Substitutions in a nanobody designed against a DUF1801 domain-containing protein

The target is a DUF1801 domain-containing protein from Xanthomonadaceae.

Target sequence: MKTPRQSAATTNSTAAETQPNLFAALRSLMIPYRSRLDVVHDEDDHFYANCRHLDAKGKAQFFGAVKVSGRKHVVHFMPVYDFPELLSDISPALKKRMQGKSCFNFDALDPALLQELQHLVEQGVARYENAGKL

Starting nanobody, numbered sequentially along the chain: QVQLVESGGGLVRPGGSLRLSCAASGSSIRIYSMGWYRQAPGKQRELVARITSMGRTYYADSVKGRFTISRDNAKNAVYLQMNSLKPEDTAVYYCNAEGPYYEPLEYWGQGTQVTVSS

The predicted pose of the binder on its target:
């Protein structure tokens, strides 16, 4: 007989769909806008979207992405690249997650940082709307 | 690596039509932005049309209403339907594939000649 005590206590998956993983939490920051975006990837480890706006050379404007690389989750958000003043008031904790001008790295679910990033995404979307990119 | 091979060029009278094909191999074009460019003798290569991975199209003013770009990801191919051809459309036509933001690689075909002449 296997070790049923441990199986009965832990392997019964206590509502896995009610315990969002880090990728799903980060993806959810962009999902409210998906009906206005061109979603190129939407897989279990990769969300990638462009704006529908095309530039003067007919190229799509990259909007953002969430990509899993091991335990590292990378969020790309192009509005802060185009409008770096959006970063002026972000917390030191969120600043520590940045790599380069438009990427944020996470390795754990942090509700306060996710809430702060959600506000930044909302601000970035508003700036892209005003610029005619959304 | 993506390899692109154009076909369908030729000699056609003004007002005629041609359909160019661009067959891709090596990798799927599903995530690539695809385009047609052309170069006439003594001129710079110029954009004709582009189509994004999601099917949005862009046309140079000189070809709007006459040319239609399309893609078939299942056949790994891109097409240019050219109608109402004019002598100024005479050029070598090139297929182009461009990767997404953090894969900024471009691939070009060798080109196919289109000649519009009476």
């Amino acid at each position: 007989m296997k070790t049923p005590r441990q199986s009965a206590a832990t392997t019964n998956s206590t509502a896995a769909e009610t315990q969002p993983n880090l990728f799903a939490a980060l993806r959810s920051l962009m999902i409210p806008y998906r009906s206005r975006l061109d979603v190129v990837h939407d897989e279990d480890d990769h969300f990638y979207a462009n704006c529908r706006h095309l530039d003067a050379k007919g190229k799509a404007q990259f909007f953002g992405a969430v990509k899993v690389s091991g335990r590292k989750h990378v969020v790309h958000f192009m509005p802060v690249y185009d409008f770096p003043e959006l970063l002026s008031d972000i917390s030191p904790a969120l600043k520590k997650r940045m790599q380069g001008k438009s990427c944020f790295n996470f390795d754990a679910l942090d509700p306060a940082l996710l809430q702060e990033l959600q506000h930044l995404v909302e601000q970035g979307v508003a700036r892209y709307e005003n610029a005619g990119k959304l | 690596q993506v390899q692109l091979v154009e076909s369908g060029g030729g000699l056609v009278r003004p007002g005629g039509s041609l359909r160019l094909s661009c067959a891709a191999s090596g990798s799927s074009i599903r995530i690539y932005s695809m385009g047609w460019y052309r170069q006439a003798p003594g001129k710079q290569r110029e954009l004709v049309a582009r189509i994004t991975s999601m099917g949005r199209t862009y046309y140079a003013d000189s070809v709007k209403g006459r040319f239609t770009i399309s893609r078939d990801n299942a056949k790994n191919a891109v097409y240019l339907q050219m109608n109402s051809l004019k002598p100024e459309d005479t050029a070598v036509y090139y297929c182009n594939a461009e990767g997404p933001y953090y894969e900024p690689l471009e691939y070009w075909g060798q080109g196919t000649q289109v000649t519009v002449s009476s």

All structures and outcomes here are computed rather than measured, with the effect of each sequence change inferred from a predicted interface.

After Ser53Trp and Arg56Phe, both in CDR2, the binder is predicted to bind far more loosely than the starting design, which remains the incumbent. Ser53 only grazes the target's Val40, whereas tryptophan spreads across Asp38, Val40, Asn50 and Ala60. Phenylalanine lies against the target's Asp38 and Arg52, as Arg56 does, but cannot form its salt bridge with Asp38. The binder shifts, making some new contacts while its Arg30 and Ile31 let go of the target's Val40. Added bulk, lost charge or both could be responsible.

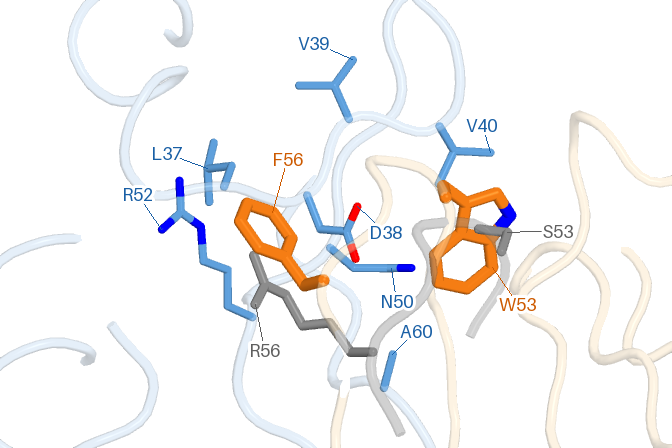
Ser53Trp and Arg56Phe near the target's Asp38, Val40 and Arg52, with old side chains gray, new ones orange and target residues blue. Throughout, dashed lines are the polar contacts of just the one model drawn; a bond that most other predictions lack is treated as absent in the text.

The Arg30Ser and Tyr101Leu variant is predicted to engage the target far less strongly than the incumbent does. In the incumbent, Arg30 of CDR1 hydrogen-bonds to the backbone of the target's Val40. Tyr101 of CDR3 rests against the target's Phe62 and Met78, and its backbone hydrogen-bonds to Tyr48. Both replacements are smaller and may fall short of these partners, but the candidate has no reliable placement from which to judge.

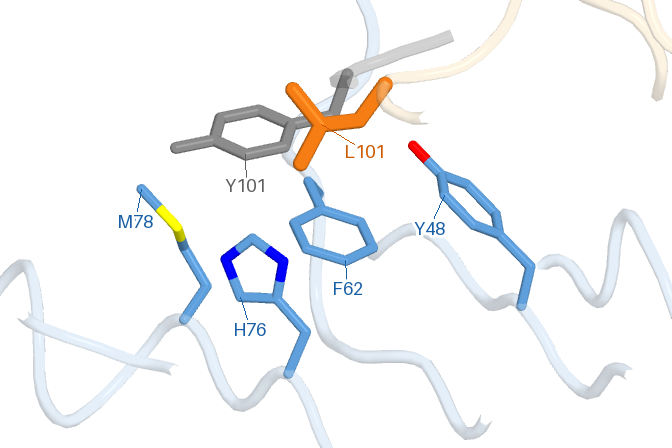
Tyr101Leu with the target's Tyr48, Phe62, His76 and Met78.

Bearing the CDR3 substitutions Glu98Trp and Tyr101Phe, the binder is expected to bind much less strongly. Glu98 forms a salt bridge with Lys59 in a target loop, which a bulky, neutral tryptophan cannot reproduce. Phenylalanine keeps the ring of Tyr101 and drops only its hydroxyl. The charge loss is chemically the more drastic change, but the model cannot settle on a binding arrangement, and the pair does not separate the effects.

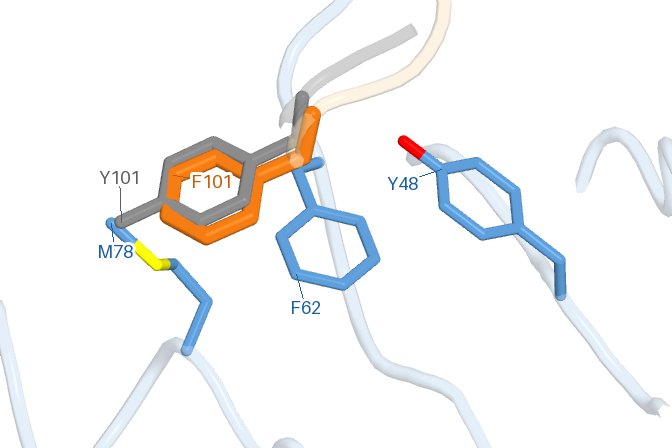
Tyr101Phe with the target's Tyr48, Phe62 and Met78.

Against the incumbent, the Thr52Glu and Tyr101Arg variant loses heavily on predicted affinity. The binder's Thr52, in CDR2, sits at the edge of contact with the target's Leu54 and Ala60, while Tyr101 meets Phe62 and Met78. Each substitution thus brings a charge toward nonpolar side chains, where shedding water is costly. That is a plausible explanation, though no dependable complex emerges to support it.

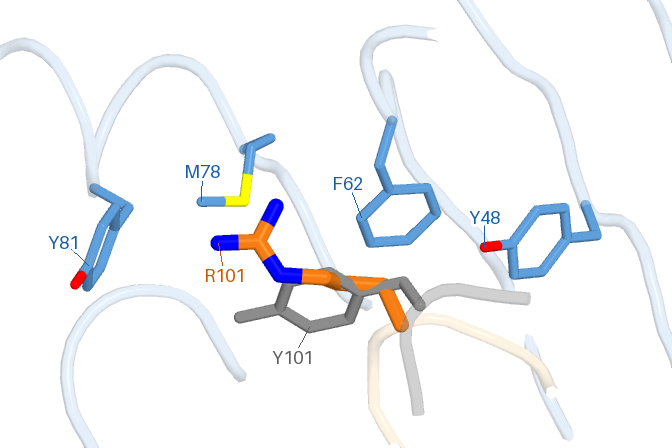
Tyr101Arg with the target's Tyr48, Phe62, Met78 and Tyr81.

After Arg56Tyr and Tyr101Phe, the binder is expected to bind far more loosely. Tyrosine at position 56 offers a ring and a hydroxyl, but no positive charge for the target's Asp38. The position of the whole binder becomes uncertain. Since Tyr101Phe again has a companion, we cannot tell whether its missing hydroxyl matters.

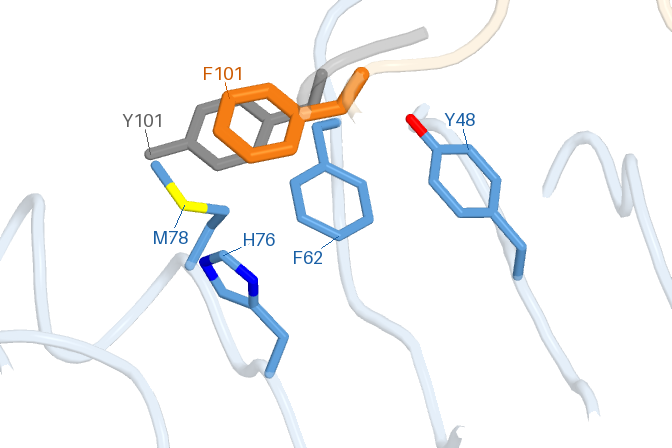
Tyr101Phe with the target's Tyr48, Phe62, His76 and Met78.

The Arg50Pro variant is predicted to engage the target far less strongly than the incumbent does. The binder's Arg50, at the start of CDR2, lies along Gly58 and Lys59 of the target loop, and proline reaches only Gly58. The binder's Tyr58 also loses its hydrogen bond to the target's Ala56 backbone and its contact with Gly58, and Tyr102 parts from the target's Phe62. Such scattered losses suggest that a long side chain here helps seat the binder, although proline may also distort the local backbone.

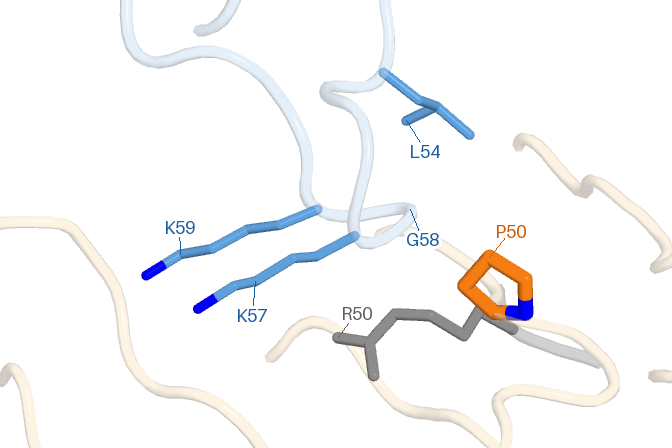
Arg50Pro with the target's Leu54, Lys57, Gly58 and Lys59.

Bearing Arg50His and Thr52Ile, the binder is expected to bind much less strongly, and its placement is unresolved. Histidine has less reach than arginine toward the target's Gly58 and Lys59. Isoleucine might seem suited to the target's nearby Leu54 and Ala60, but it is larger than threonine and lacks a hydroxyl. Either change could upset the fit of CDR2 against this loop.

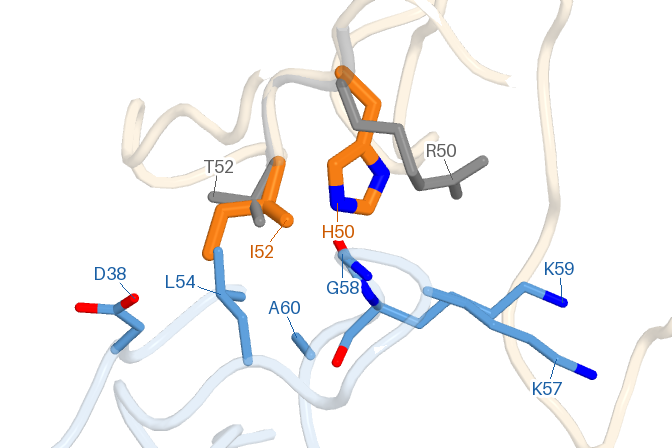
Arg50His and Thr52Ile, laid onto the earlier design's pose, with the target's Asp38, Leu54, Gly58, Lys59 and Ala60.

Against the incumbent, the Arg56Gln and Tyr101Val variant loses by a wide margin on predicted affinity. Glutamine can hydrogen-bond but cannot form a salt bridge with the target's Asp38. Valine is probably too short to cover the target's Phe62 and Met78 as Tyr101 does. With no trustworthy complex to inspect, both explanations remain inferences.

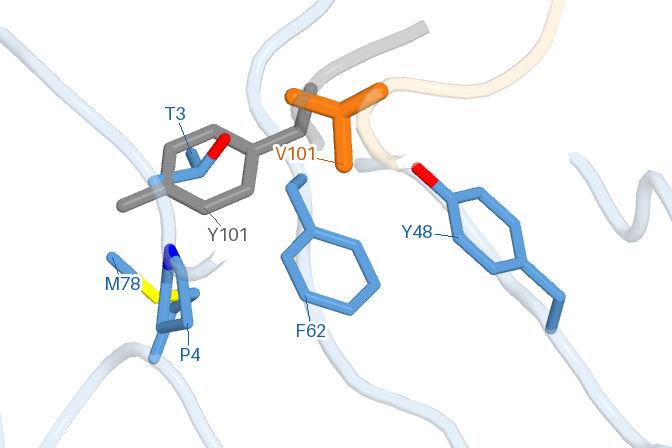
Tyr101Val with the target's Tyr48, Phe62 and Met78.

After Ile31Pro and Tyr101Leu, the binder is predicted to bind more loosely. Ile31 of CDR1 lies against Val40 and His41 on a target strand, and proline keeps only His41. Leu101 preserves the backbone hydrogen bond to the target's Tyr48 and the contact with Phe62, but misses Met78. Leucine at 101 is therefore compatible with a defined complex, and the decline may reflect thinner packing at either site.

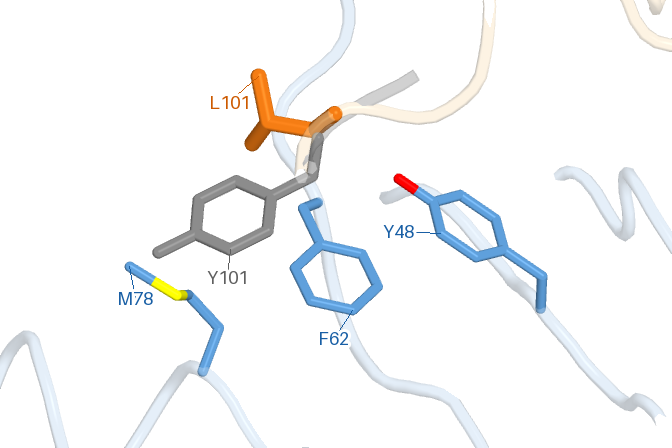
Tyr101Leu with the target's Tyr48, Phe62 and Met78.

The Ile31Thr variant is predicted to engage the target more strongly than the incumbent does, and it becomes the new incumbent. Threonine branches close to the backbone like isoleucine and, unlike proline, keeps contact with both Val40 and His41 of the target. It is also smaller and more polar, which may suit this spot. Yet the binder's Arg30 loses its hydrogen bond to the Val40 backbone, so the contacts alone do not explain the gain.

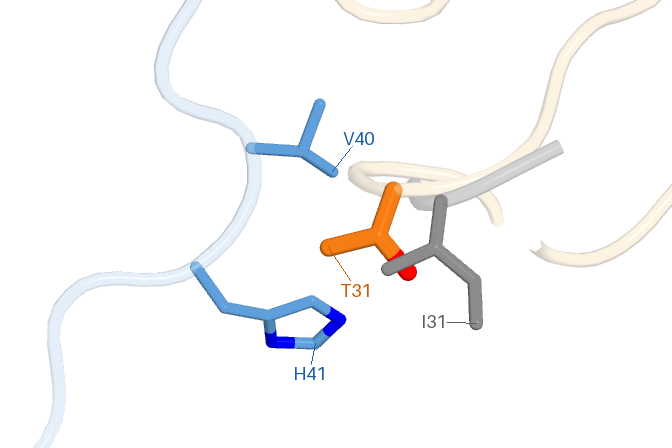
Ile31Thr with the target's Val40 and His41.

Bearing Glu98Trp alone, the binder is expected to bind much less strongly. The carboxylate that pairs with the target's Lys59 gives way to a large neutral ring, and the model no longer finds a convincing complex. This substitution could therefore account for the earlier result with Tyr101Phe, though lost charge and added bulk remain entangled.

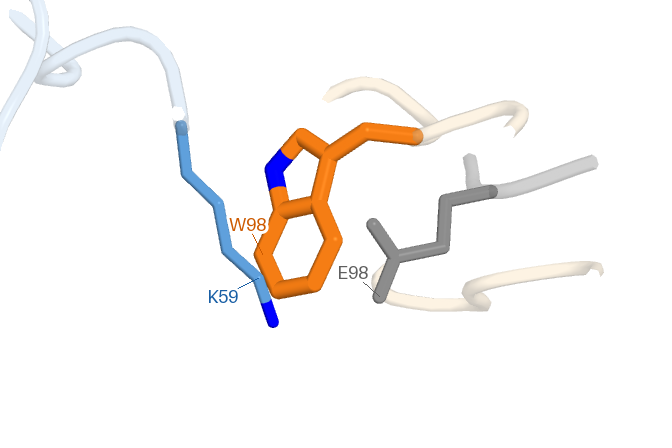
Glu98Trp with the target's Lys59.

Against the incumbent, the Tyr58Ala and Pro100Leu variant wins on predicted affinity, and both substitutions are carried forward. In CDR2, Tyr58 lies along the target's Ala56, Lys57 and Gly58 and hydrogen-bonds to the Ala56 backbone, whereas alanine touches only Gly58. The binder's Arg50 also gives up a hydrogen bond to the target's Lys57 backbone.

In CDR3, Pro100 meets only the target's Tyr48, while the longer leucine reaches His41 as well. The binder's Glu98 now nestles against the target's Lys59, and Tyr102 reaches Ala65. A closer fit of CDR3 may outweigh what CDR2 surrenders, but neither substitution can be credited alone.

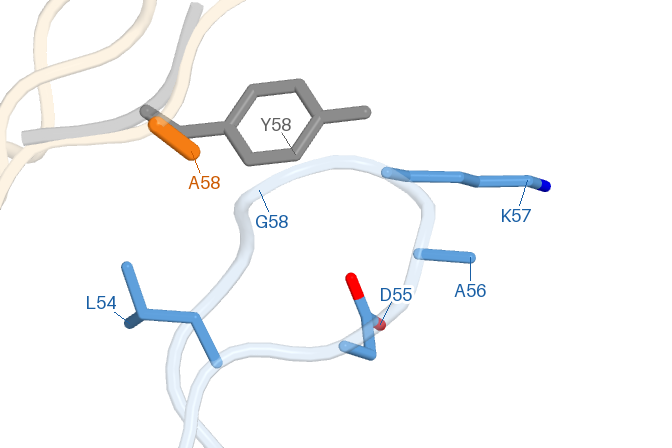
Tyr58Ala with the target's Ala56, Lys57 and Gly58.

After Ser53Pro and Pro104Gly, the binder is predicted to bind more tightly, and this candidate takes over as incumbent. Where serine barely reaches the target's Val40, proline sets a compact nonpolar ring against it. The binder's Arg50 also gains a hydrogen bond to the target's Gly58 backbone. Position 104, in CDR3, makes no lasting target contact as either proline or glycine, so any contribution is presumably through loop shape or flexibility. The Val40 contact is the visible explanation, but it is not isolated.

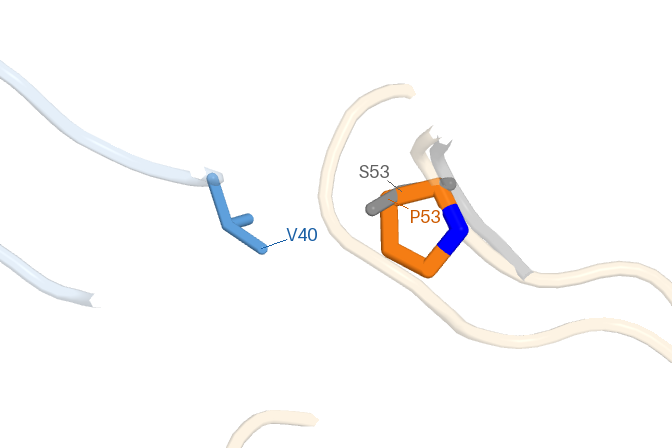
Ser53Pro with the target's Val40.

The Arg56Asn variant is predicted to engage the target far less strongly than the incumbent does. Asparagine hydrogen-bonds to the target's Asp38, but loses the salt bridge and the packing against Asp38 and Arg52. It also removes a positive charge from beside the target's Arg52, and any relief from that repulsion is evidently insufficient. This single substitution suggests that arginine's charge and reach matter, in keeping with the phenylalanine, tyrosine and glutamine candidates.

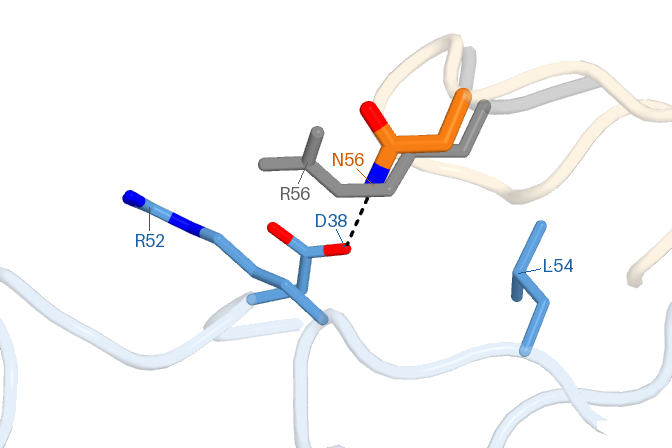
Arg56Asn with the target's Asp38, Arg52 and Leu54.

Bearing Pro53Leu and Arg56Asn, the binder is expected to bind much less strongly. Leucine extends the contact at position 53 from the target's Val40 to Asp38, but Asn56 now only brushes Asp38, Arg52 and Leu54. Elsewhere, the binder's Thr31 leaves the target's His41 and its Thr52 settles against Leu54. The target's Lys59 gains a salt bridge from the binder's Glu106 but also comes close to the like charge of Arg50. These rearrangements apparently do not make up for losing Arg56.

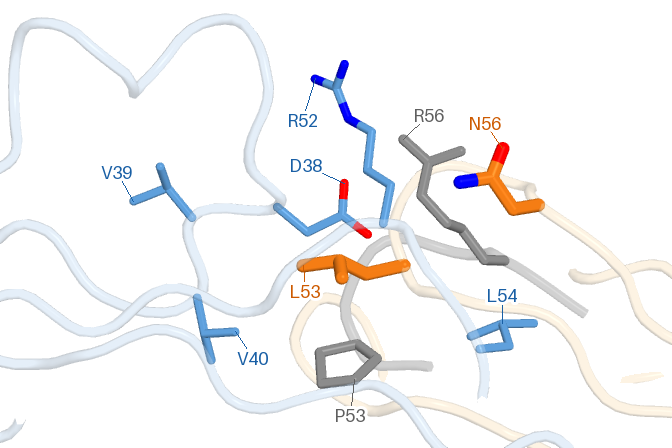
Pro53Leu and Arg56Asn with the target's Asp38, Val40, Arg52 and Leu54.

Against the incumbent, the Glu98Asp variant loses on predicted affinity. Aspartate retains the salt bridge with the target's Lys59, which may be why the loss is milder than with tryptophan. However, the binder's Arg50 loses its hydrogen bond to the neighboring Gly58 backbone. A side chain shorter by one methylene may satisfy the lysine only by altering how the target loop sits.

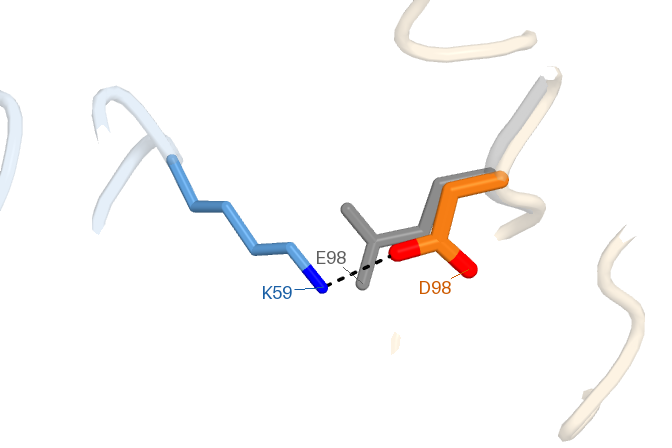
Glu98Asp with the target's Lys59.

After Leu100Asp, the binder is expected to bind more loosely. Aspartate still meets the target's Tyr48 but no longer His41. Its neighbors adjust: the binder's Tyr101 gains contact with the target's Tyr48 and His76, and Tyr102 moves its hydrogen bond from His46 to His76. Like proline, aspartate fails to span His41 and Tyr48, which suggests that leucine's nonpolar reach is useful here.

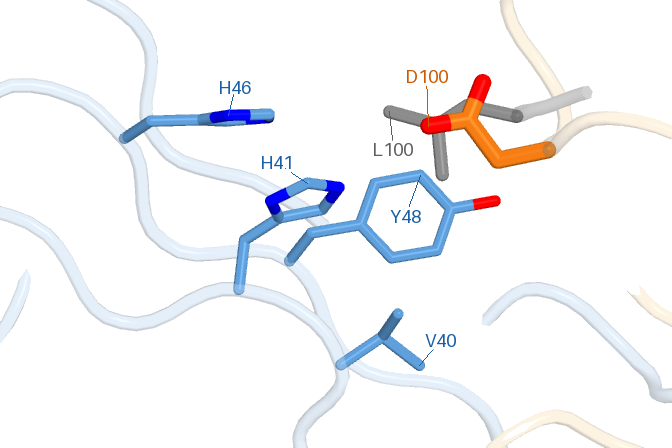
Leu100Asp with the target's Val40, His41, His46 and Tyr48.

The Thr52Ile variant is predicted to engage the target far less strongly than the incumbent does. Threonine only skims the target's Leu54 and Ala60, and isoleucine instead presses a nonpolar group against the charged Asp38. The binder's Arg50 also loses contact with the target's Lys59. Together with the glutamate candidate, this suggests that position 52 has little room for a larger side chain, even though threonine makes so little contact.

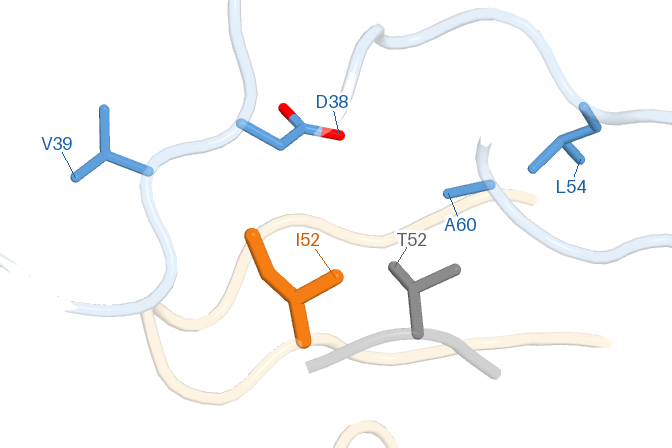
Thr52Ile with the target's Asp38, Val39, Leu54 and Ala60.

The best design overall carries Ile31Thr, Ser53Pro, Tyr58Ala, Pro100Leu and Pro104Gly. It is predicted to bind far more strongly than the starting nanobody, with a confidently modelled interface.

Final sequence: QVQLVESGGGLVRPGGSLRLSCAASGSSIRTYSMGWYRQAPGKQRELVARITPMGRTAYADSVKGRFTISRDNAKNAVYLQMNSLKPEDTAVYYCNAEGLYYEGLEYWGQGTQVTVSS

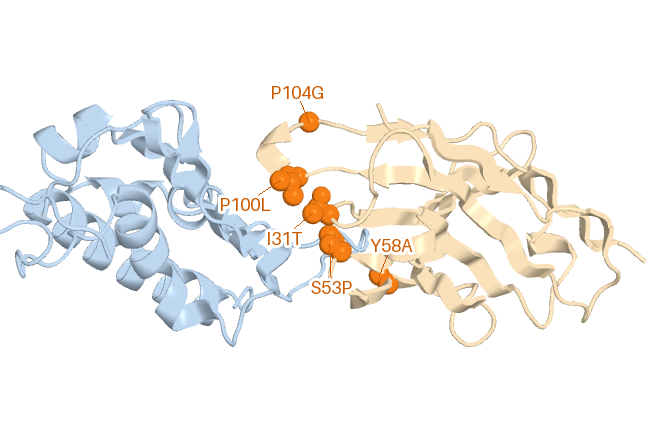
The whole final complex, with the target pale blue, the binder pale orange and side chains that differ from the start as orange spheres.

For this target, the predictions favor long, charged side chains at three binder positions: Arg56 paired with the target's Asp38, Glu98 paired with Lys59, and Arg50 lying along Gly58 and Lys59. Single substitutions at each weaken predicted binding, even when the charge is kept, as with Asp98. The binder's Arg30 adds a salt bridge to the target's Glu43 in the final model, although its importance is not tested alone.

Along the target strand bearing Val40 and His41, the predictions favor compact side chains, threonine at binder position 31 and proline at 53, with Met54 beside the target's Asp38. In CDR3 they favor leucine at 100, spanning the target's His41 and Tyr48, followed by two tyrosines. Tyr101 covers the target's Phe62 and Met78, and every candidate replacing it fares worse, though always with a second substitution. Tyr102, never varied, hydrogen-bonds to the target's His46 and lies against Tyr48, Phe62, Ala65, Lys67 and His76. Small residues are accommodated at binder positions 58 and 104.

The predictions disfavor shortening or neutralizing the binder's charged residues at 50, 56 and 98, enlarging Thr52, and placing aspartate at 100. Candidates with larger side chains at 53 also fare poorly, but all of them lack Arg56, so the room available there remains uncertain.